# Tuning an antibody Fv against a Streptomyces TusA family sulfurtransferase

The target is a sulfurtransferase TusA family protein from Streptomyces: MCAASPAASSDATAPDDSVRAVVDAGGEPWSRILVLLERRRCELPLGSVLELHSANPQVRSSVREWCRLTGSTLLAEEETGDVSAYRIKLPPPPVHGTPTPFPVPKPESP

The starting Fv, with heavy (HC) and light (LC) chains each numbered sequentially: VH: EVQLVESGGGLVQPGGSLRLSCAASGFTLSSYIMVWVRQAPGKGLEWVAFITPSGSKKYYADTMKGRFTISRDNSKNTLYLQMNSLRAEDTAVYYCTRYEVFGNYLGVWGQGTLVTVSS VL: DIQMTQSPSSLSASVGDRVTITCSASSSVKNVYWYQQKPGKSPKPWIYRTSNLLSGVPSRFSGSGSGTDFTLTISSLQPEDFATYYCQHQEGNVFTFGQGTKVEIK

This is the structural model for those sequences.
């Protein structure tokens, strides 16, 4: 978890679904992809769109579940050969005092 | 606006080497799969190589495998094709292209750079 | 690998004619893609996923087909349609192009 990351820029909330970052994970297993995704989520403004590329067919269900658990939206999914691309919109900034986008509520954080 | 500009083509003898560059402008190269396609004079289009946004995966047409290397320097917004052990049949215009993954087509093409392999 | 064969190799037609270009795959494919190339220029994407026109492509163009047989049709040929048209298929990470069809205006 990146609860201590610097505050995201409020003006970086995208007015459309333009991709702010691409995570190209190659053939990495889900355990590694999760680390990469969480790092990028911590670095990007909330509500940003990111795109994951993975050549590991085993991770499709994990990507879908991660989106559900984090409150992210899977905007699009496409394949090109053995590479799958997932376009993911991160949740909007939390309202003060509400649970984080994670499935297990945690104390209010930045 | 969105542009791809190839360079580095020229005349080279059989067995020689050449490195092509493709400068991208108007978009962030690291967000895209990139593809090289070539066209021999008066002939059709032929796929050469494919590289993922970070370079984590690279794929080549069988006839280029082992001789050609696709690479990218995302900090310079530039794509490369290293061509070794060149043969006469490698004479072609080489195009740098941007692959549109959410449509599966080659959406942006450079003007091409001519490579001539002759003795 | 899958071969893509276009027919005819070239054709000559008058302004206003209906023109049909065919693309045959050596085995069944899900979709084909079309590119237009004018002399001295790089190719442009024209039709994706068999029948969807790219932005800016005139409505006189259409694509159709399934299995092994695909077509590009120009309903009323215009002088600016003079070009070579390539069909293309992608299987996995391998791109295969047809040899091209050159369209000339009489």
């Amino acid at each position: 978890m990146c609860a201590a990351s610097p505050a995201a820029s409020s003006d970086a909330t995208a007015p459309d679904d333009s991709v702010r970052a691409v995570v190209d994970a190659g053939g990495e297993p889900w355990s590694r992809i999760l680390v990469l995704l969480e790092r990028r989520r911590c670095e990007l403004p909330l509500g940003s769109v990111l795109e994951l590329h993975s050549a590991n067919p085993q991770v499709r269900s994990s990507v879908r579940e991660w989106c559900r658990l984090t409150g992210s939206t899977l905007l699009a999914e496409e394949e090109t050969g053995d590479v799958s691309a997932y376009r993911i919109k991160l949740p909007p900034p939390p309202v003060h005092g509400t649970p984080t986008p994670f499935p297990v509520p945690k104390p209010e954080s930045p | 606006e969105v542009q791809l500009v190839e360079s580095g083509g020229g005349l080279v003898q059989p067995g020689g080497s050449l490195r092509l560059s493709c400068a991208a402008s108007g978009f962030t190269l690291s967000s895209y799969i990139m593809v090289w396609v070539r066209q021999a004079p008066g002939k059709g289009l032929e796929w050469v190589a494919f590289i993922t946004p970070s370079g984590s995966k690279k794929y080549y047409a069988d006839t280029m495998k082992g001789r050609f290397t696709i690479s990218r320097d995302n900090s310079k917004n530039t794509l490369y094709l290293q061509m070794n052990s060149l043969r006469a049949e490698d004479t072609a215009v080489y195009y740098c292209t941007r692959y549109e993954v959410f449509g599966n087509y080659l959406g942006v093409w450079g003007q091409g750079t001519l490579v001539t392999v002759s003795s | 690998d899958i071969q893509m064969t276009q027919s005819p190799s070239s054709l000559s037609a008058s302004v206003g004619d209906r023109v049909t270009i065919t693309c045959s795959a050596s085995s069944s494919v899900k979709n084909v893609y079309w590119y237009q190339q004018k002399p001295g220029k790089s190719p442009k994407p024209w039709i994706y996923r068999t029948s969807n026109l790219l932005s800016g492509v005139p409505s006189r163009f259409s694509g159709s087909g399934s299995g092994t047989d695909f077509t590009l049709t120009i309903s009323s040929l215009q002088p600016e349609d003079f070009a070579t048209y390539y069909c293309q298929h992608q299987e996995g990470n391998v791109f295969t192009f047809g040899q091209g069809t050159k369209v000339e205006i009489k």

Every structure and effect on binding here is computed rather than measured, so treat each as a plausible guess.

## 1. What does LC G92L do in CDR-L3?

The modelled interface deteriorates sharply, and the starting design remains the current lead. LC G92 forms a backbone-to-backbone hydrogen bond with target G81, whereas with leucine the Fv cannot be placed reliably on the target. Such a close approach of two backbones may leave no room for a bulky side chain.

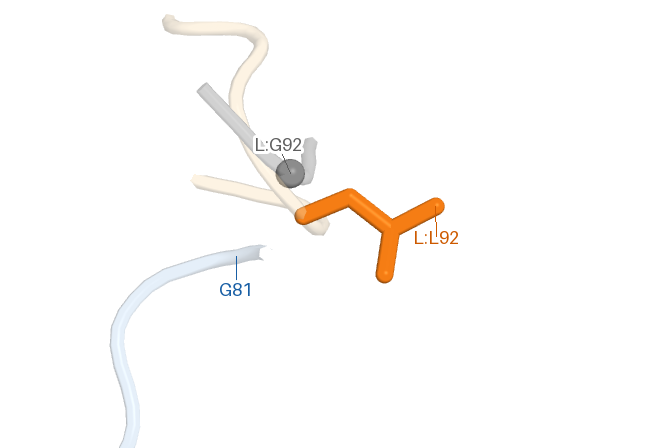
LC G92L beside target G81, with the old residue in gray, the new one in orange and the target in blue. Throughout, dashed lines are the polar contacts of just the one model drawn; some don't hold up in repeat predictions, and the text doesn't count them.

## 2. How does HC Y99T fare in CDR-H3?

This variant is expected to be a much weaker binder and is dropped. The tyrosine both lies against target T80 and hydrogen-bonds to it, while threonine yields no trustworthy complex. It retains a hydroxyl but probably lacks the reach to do either job.

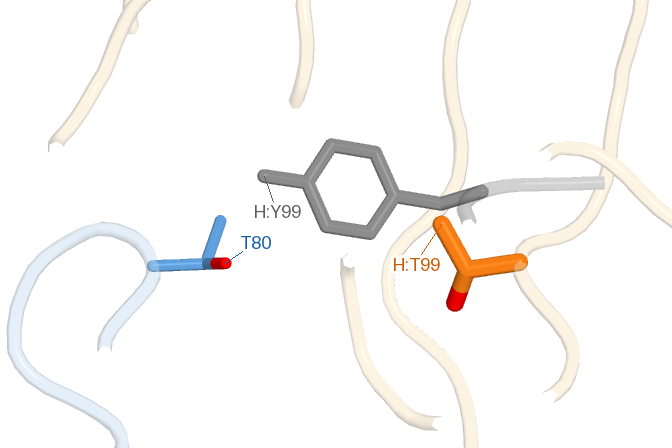
HC Y99T with target T80.

## 3. What follows from HC F50Q in CDR-H2?

A weaker binder is predicted, so phenylalanine stays. Its ring only grazes target T80, but glutamine makes no lasting contact, and the hydrogen bond from LC Q90 to target T80 disappears too. The ring may help hold its neighbours in position.

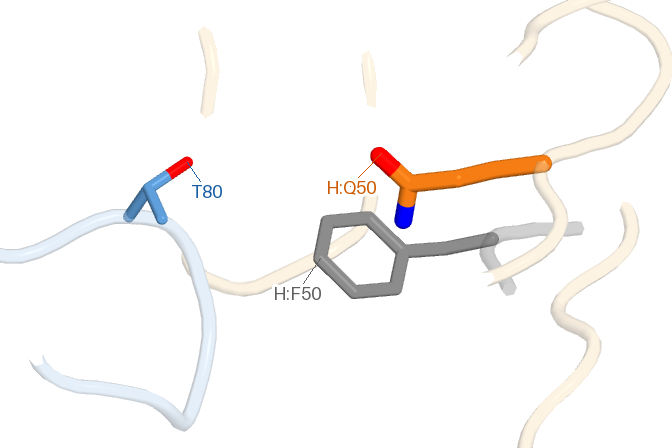
HC F50Q with target T80.

## 4. What happens when HC S31N is paired with HC G107A?

The modelled interface improves, and both substitutions enter the current lead. In CDR-H1, serine only brushes target V22, while the longer asparagine rests against it and hydrogen-bonds to its backbone. HC position 107, in CDR-H3, has no consistent target contact before or after. The asparagine offers the more visible explanation, but neither substitution is tested alone.

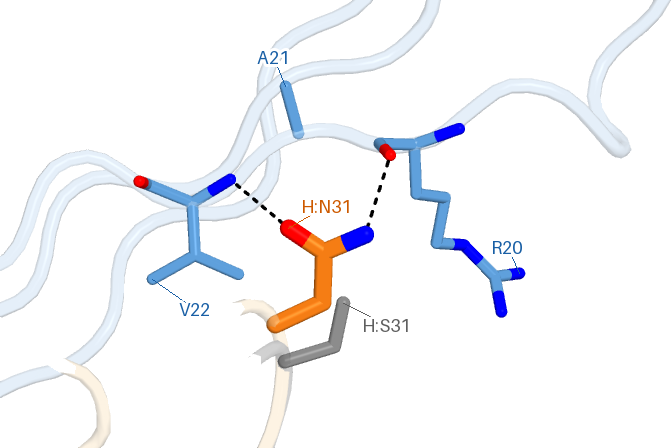
HC S31N alongside target R20, A21 and V22.

## 5. Does HC S56L change the picture?

Predicted binding is about the same, and the serine is retained. Leucine gives up this CDR-H2 residue's hydrogen bond to target D24 for glancing contacts with target D24, A25 and G26. That bond may be dispensable because HC T52 and HC S54 also engage the aspartate.

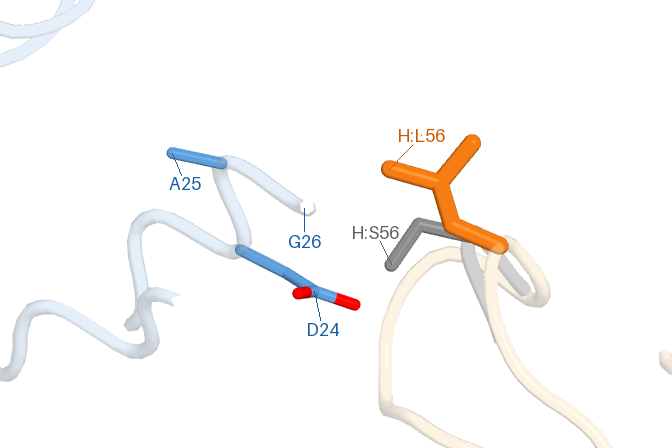
HC S56L near target D24, A25 and G26.

## 6. What about HC N104Q with LC N31D?

The modelled interface holds level, and neither substitution is kept. In CDR-H3, HC N104 sits against target E78 and hydrogen-bonds to the backbone of target E79. Glutamine does both and adds a hydrogen bond to target E78, while LC position 31 in CDR-L1 makes no stable contact either way. An extra hydrogen bond can bring little when both partners must give up water to form it.

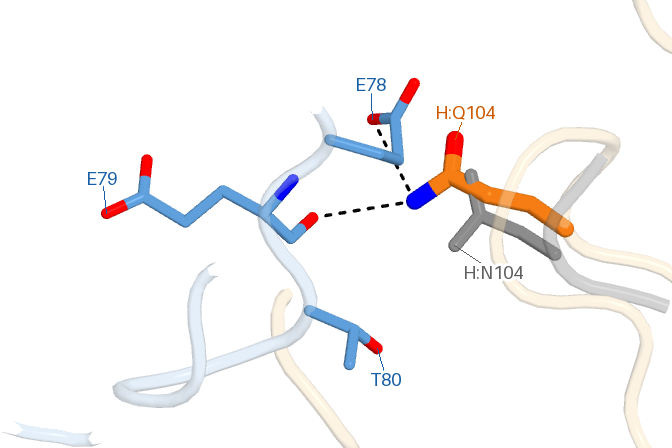
HC N104Q with target E78, E79 and T80.

## 7. How does HC N104L compare?

It is expected to give a stronger binder and becomes part of the current lead. Leucine loses the hydrogen bond to the target E79 backbone but still leans on target E78. Glutamate has a nonpolar stem beneath its charged tip, and leucine may cover that stem without the cost of burying a polar amide.

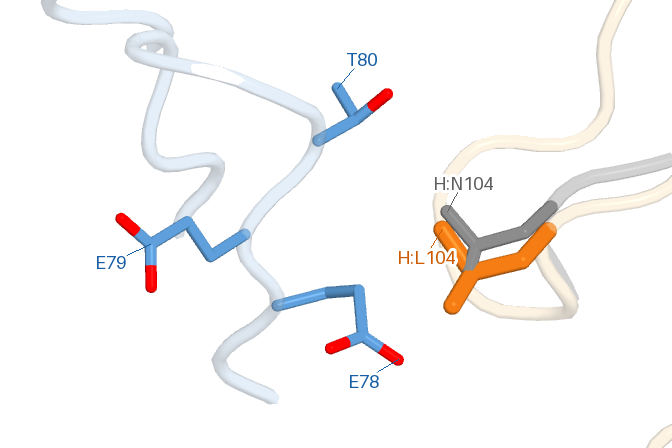
HC N104L with target E78, E79 and T80.

## 8. What do HC G55E and LC Y48V do together?

They leave the modelled interface essentially unchanged and are set aside. HC position 55 in CDR-H2 only skims target D24 as either glycine or glutamate. LC position 48 lies in the framework, where neither tyrosine nor valine holds a target contact. Both side chains appear peripheral.

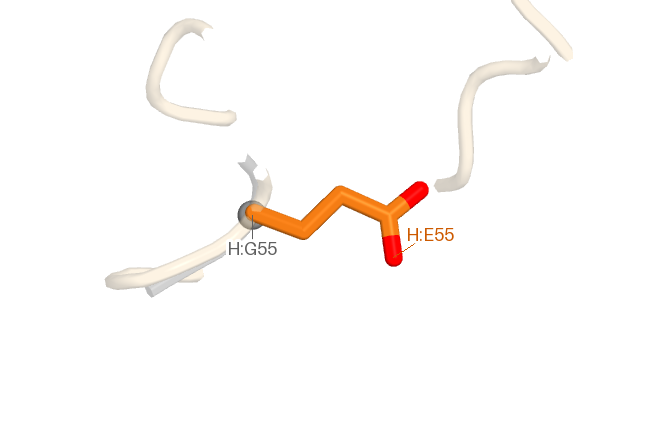
HC G55E, with no target residue near enough to draw.

## 9. Where does HC F50W take the design?

The modelled interface improves, and tryptophan joins the current lead. Where phenylalanine merely brushes target T80, the larger ring system settles against target V83. HC Y59 also gains packing against target D82, and LC N93 regains the hydrogen bond to that aspartate seen in the starting design. Together with the glutamine step, this suggests a space best filled by a large aromatic group.

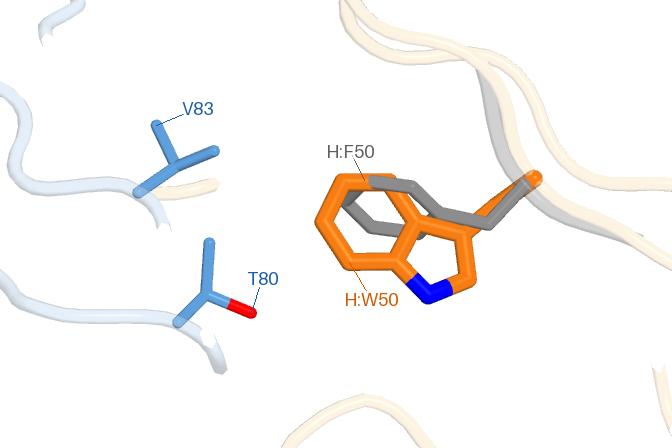
HC F50W with target T80 and V83.

## 10. What is the effect of HC S54K?

Expected binding hardly moves, so serine stays in this CDR-H2 position. Lysine preserves the packing and backbone hydrogen bond with target D24 but loses the serine's side-chain bond. New hydrogen bonds link the lysine to the target V22 backbone, the HC G55 and S56 backbones to target D24, and HC S56 to the target G26 backbone. However, lysine also brings a positive charge close to target R40, and repulsion may offset those gains.

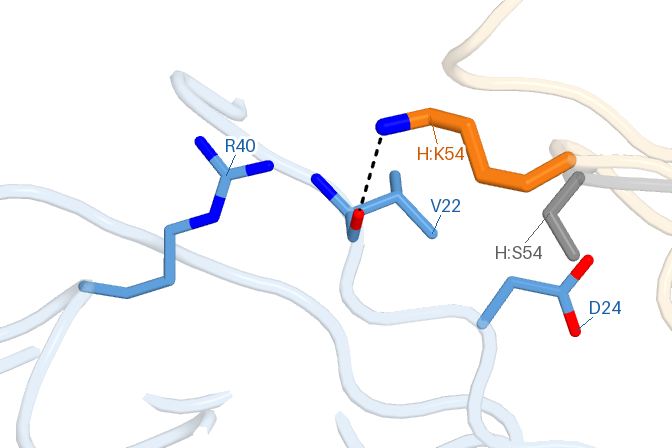
HC S54K among target V22, D24 and R40.

## 11. How does HC L104F play out?

The result is expected to be a weaker binder, and leucine remains. Phenylalanine keeps the contact with target E78 and adds target T80 plus E108, S109 and P110 at the target's C-terminus, where LC Q90 now also meets the proline. These extra contacts do not explain the decline, though pinning down a probably flexible tail could cost more than it returns.

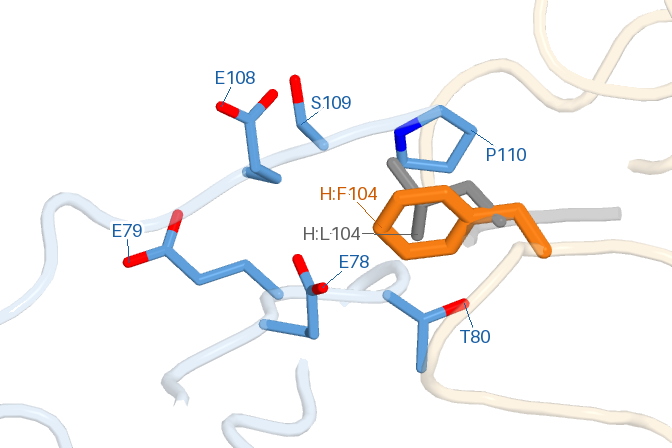
HC L104F with target E78, E79, T80, E108, S109 and P110.

## 12. What comes of combining HC Y59F and HC F102Y?

With this pair the modelled interface deteriorates, and the current lead stands. Without its hydroxyl, HC position 59 in CDR-H2 still touches target D82 but cannot hydrogen-bond to it, although LC N93 gains packing there.

In CDR-H3, HC F102 spreads across target E51, A76, E77, E78, A85, Y86 and R87. Tyrosine adds a hydrogen bond to the target R87 backbone but loses packing with target E77 and Y86. Either substitution could be responsible.

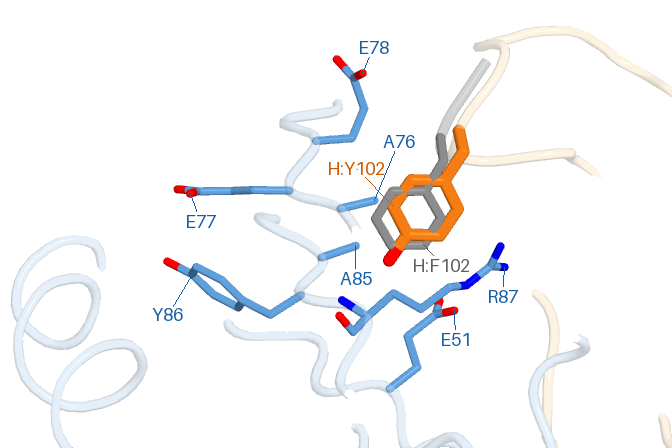
HC F102Y against target E51, A76, E77, E78, A85, Y86 and R87.

## 13. How do HC T52Y and LC G92S fare as a pair?

A far weaker binder is predicted, and both are discarded. HC position 52 trades its hydrogen bond to target D24 for packing against target V83. Meanwhile HC W50, K57 and Y59 lose their packing with target V83, A55 and D82, respectively. LC S92 retains the backbone bond to target G81, so crowding of CDR-H2 by tyrosine seems the likelier cause, though the serine cannot be ruled out.

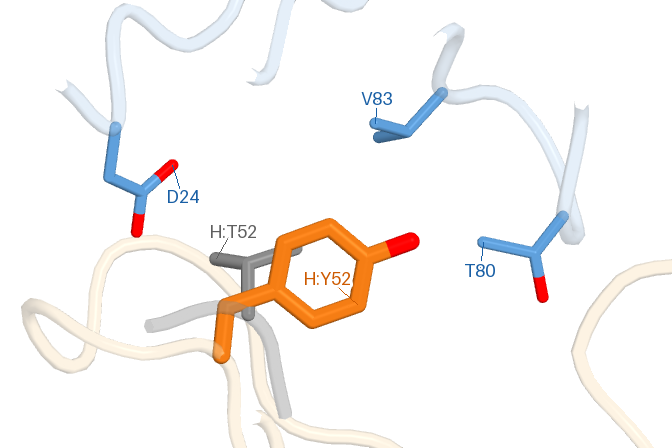
HC T52Y with target D24, T80 and V83.

## 14. What happens with HC I33S plus HC P53F?

The modelled interface deteriorates severely, and neither is adopted. In the current lead, HC I33 of CDR-H1 rests on target H53, and HC P53 of CDR-H2 nestles against target V22, D24 and H53. The variant has no dependable binding geometry to inspect. Serine may remove nonpolar packing, and replacing the rigid proline with a large ring may distort the loop, but this step cannot separate the two.

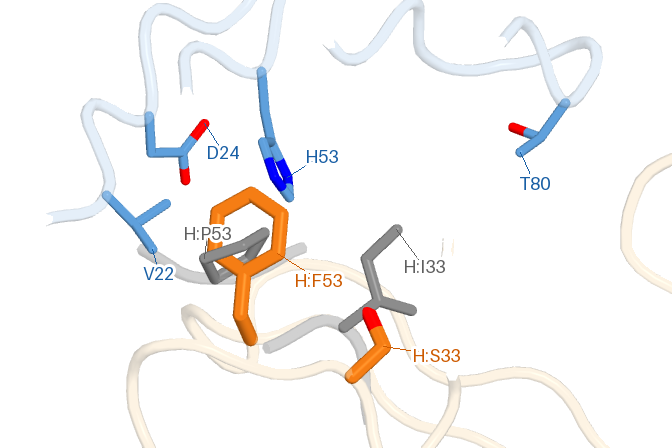
HC I33S and HC P53F with target V22, D24, H53 and T80.

## 15. What does HC Y59N do?

It is expected to make a weaker binder, so tyrosine is kept. HC Y59 both packs against and hydrogen-bonds to target D82, while the shorter asparagine loses touch with the target. HC K57 picks up packing and a salt bridge with that aspartate, apparently without making up the difference.

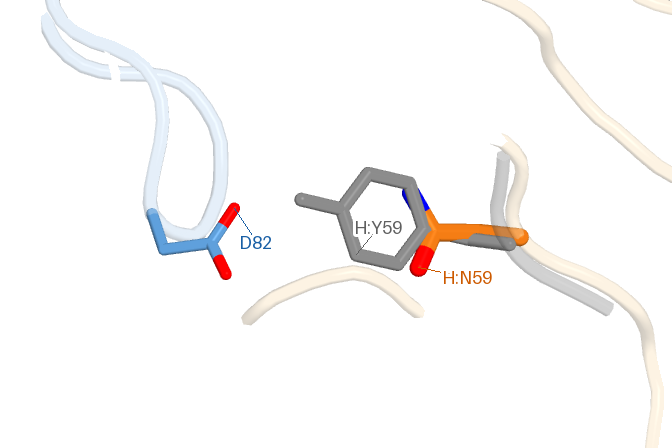
HC Y59N with target D82.

## What does this target want from a binder?

The best design is the current lead from step 9, carrying HC S31N, F50W, N104L and G107A: VH: EVQLVESGGGLVQPGGSLRLSCAASGFTLSNYIMVWVRQAPGKGLEWVAWITPSGSKKYYADTMKGRFTISRDNSKNTLYLQMNSLRAEDTAVYYCTRYEVFGLYLAVWGQGTLVTVSS VL: DIQMTQSPSSLSASVGDRVTITCSASSSVKNVYWYQQKPGKSPKPWIYRTSNLLSGVPSRFSGSGSGTDFTLTISSLQPEDFATYYCQHQEGNVFTFGQGTKVEIK

It is expected to be a much stronger binder than the start, and its interface is modelled with confidence.

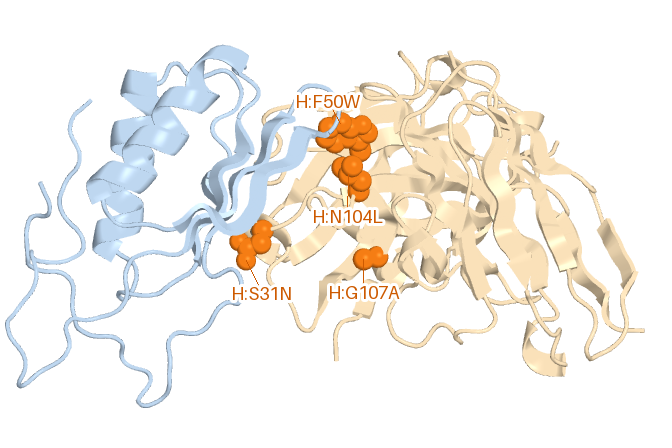
The whole final complex, with the target in pale blue, the binder in pale orange and side chains that differ from the start as orange spheres.

The site is an acid-rich surface of strands and loops, yet the predictions favor well-fitted nonpolar packing across much of it. That means tryptophan at HC 50 against target V83, and leucine at HC 104 against target E78 in preference to an amide or a phenyl ring. Paired substitutions suggest, less directly, keeping HC I33 and P53 on target H53, HC F102 on the strands around target A85, and asparagine at HC 31 beside target V22.

For polar contacts, the predictions favor tyrosines at HC 99 and HC 59, which give target T80 and D82, respectively, both packing and a hydrogen bond. The best design also keeps small hydroxyl residues at HC 52, 54 and 56 around target D24, although the last two tolerate change. Glycine at LC 92 meets the target G81 backbone, and salt bridges join LC R49 to target E78 and HC E100 to target R87.

The predictions argue against bulk at LC 92 and probably HC 52, and against swapping the aromatics at HC 50, 59 and 99 for smaller polar residues. Added hydrogen bonds or contacts with the target's tail do not by themselves signal stronger predicted binding.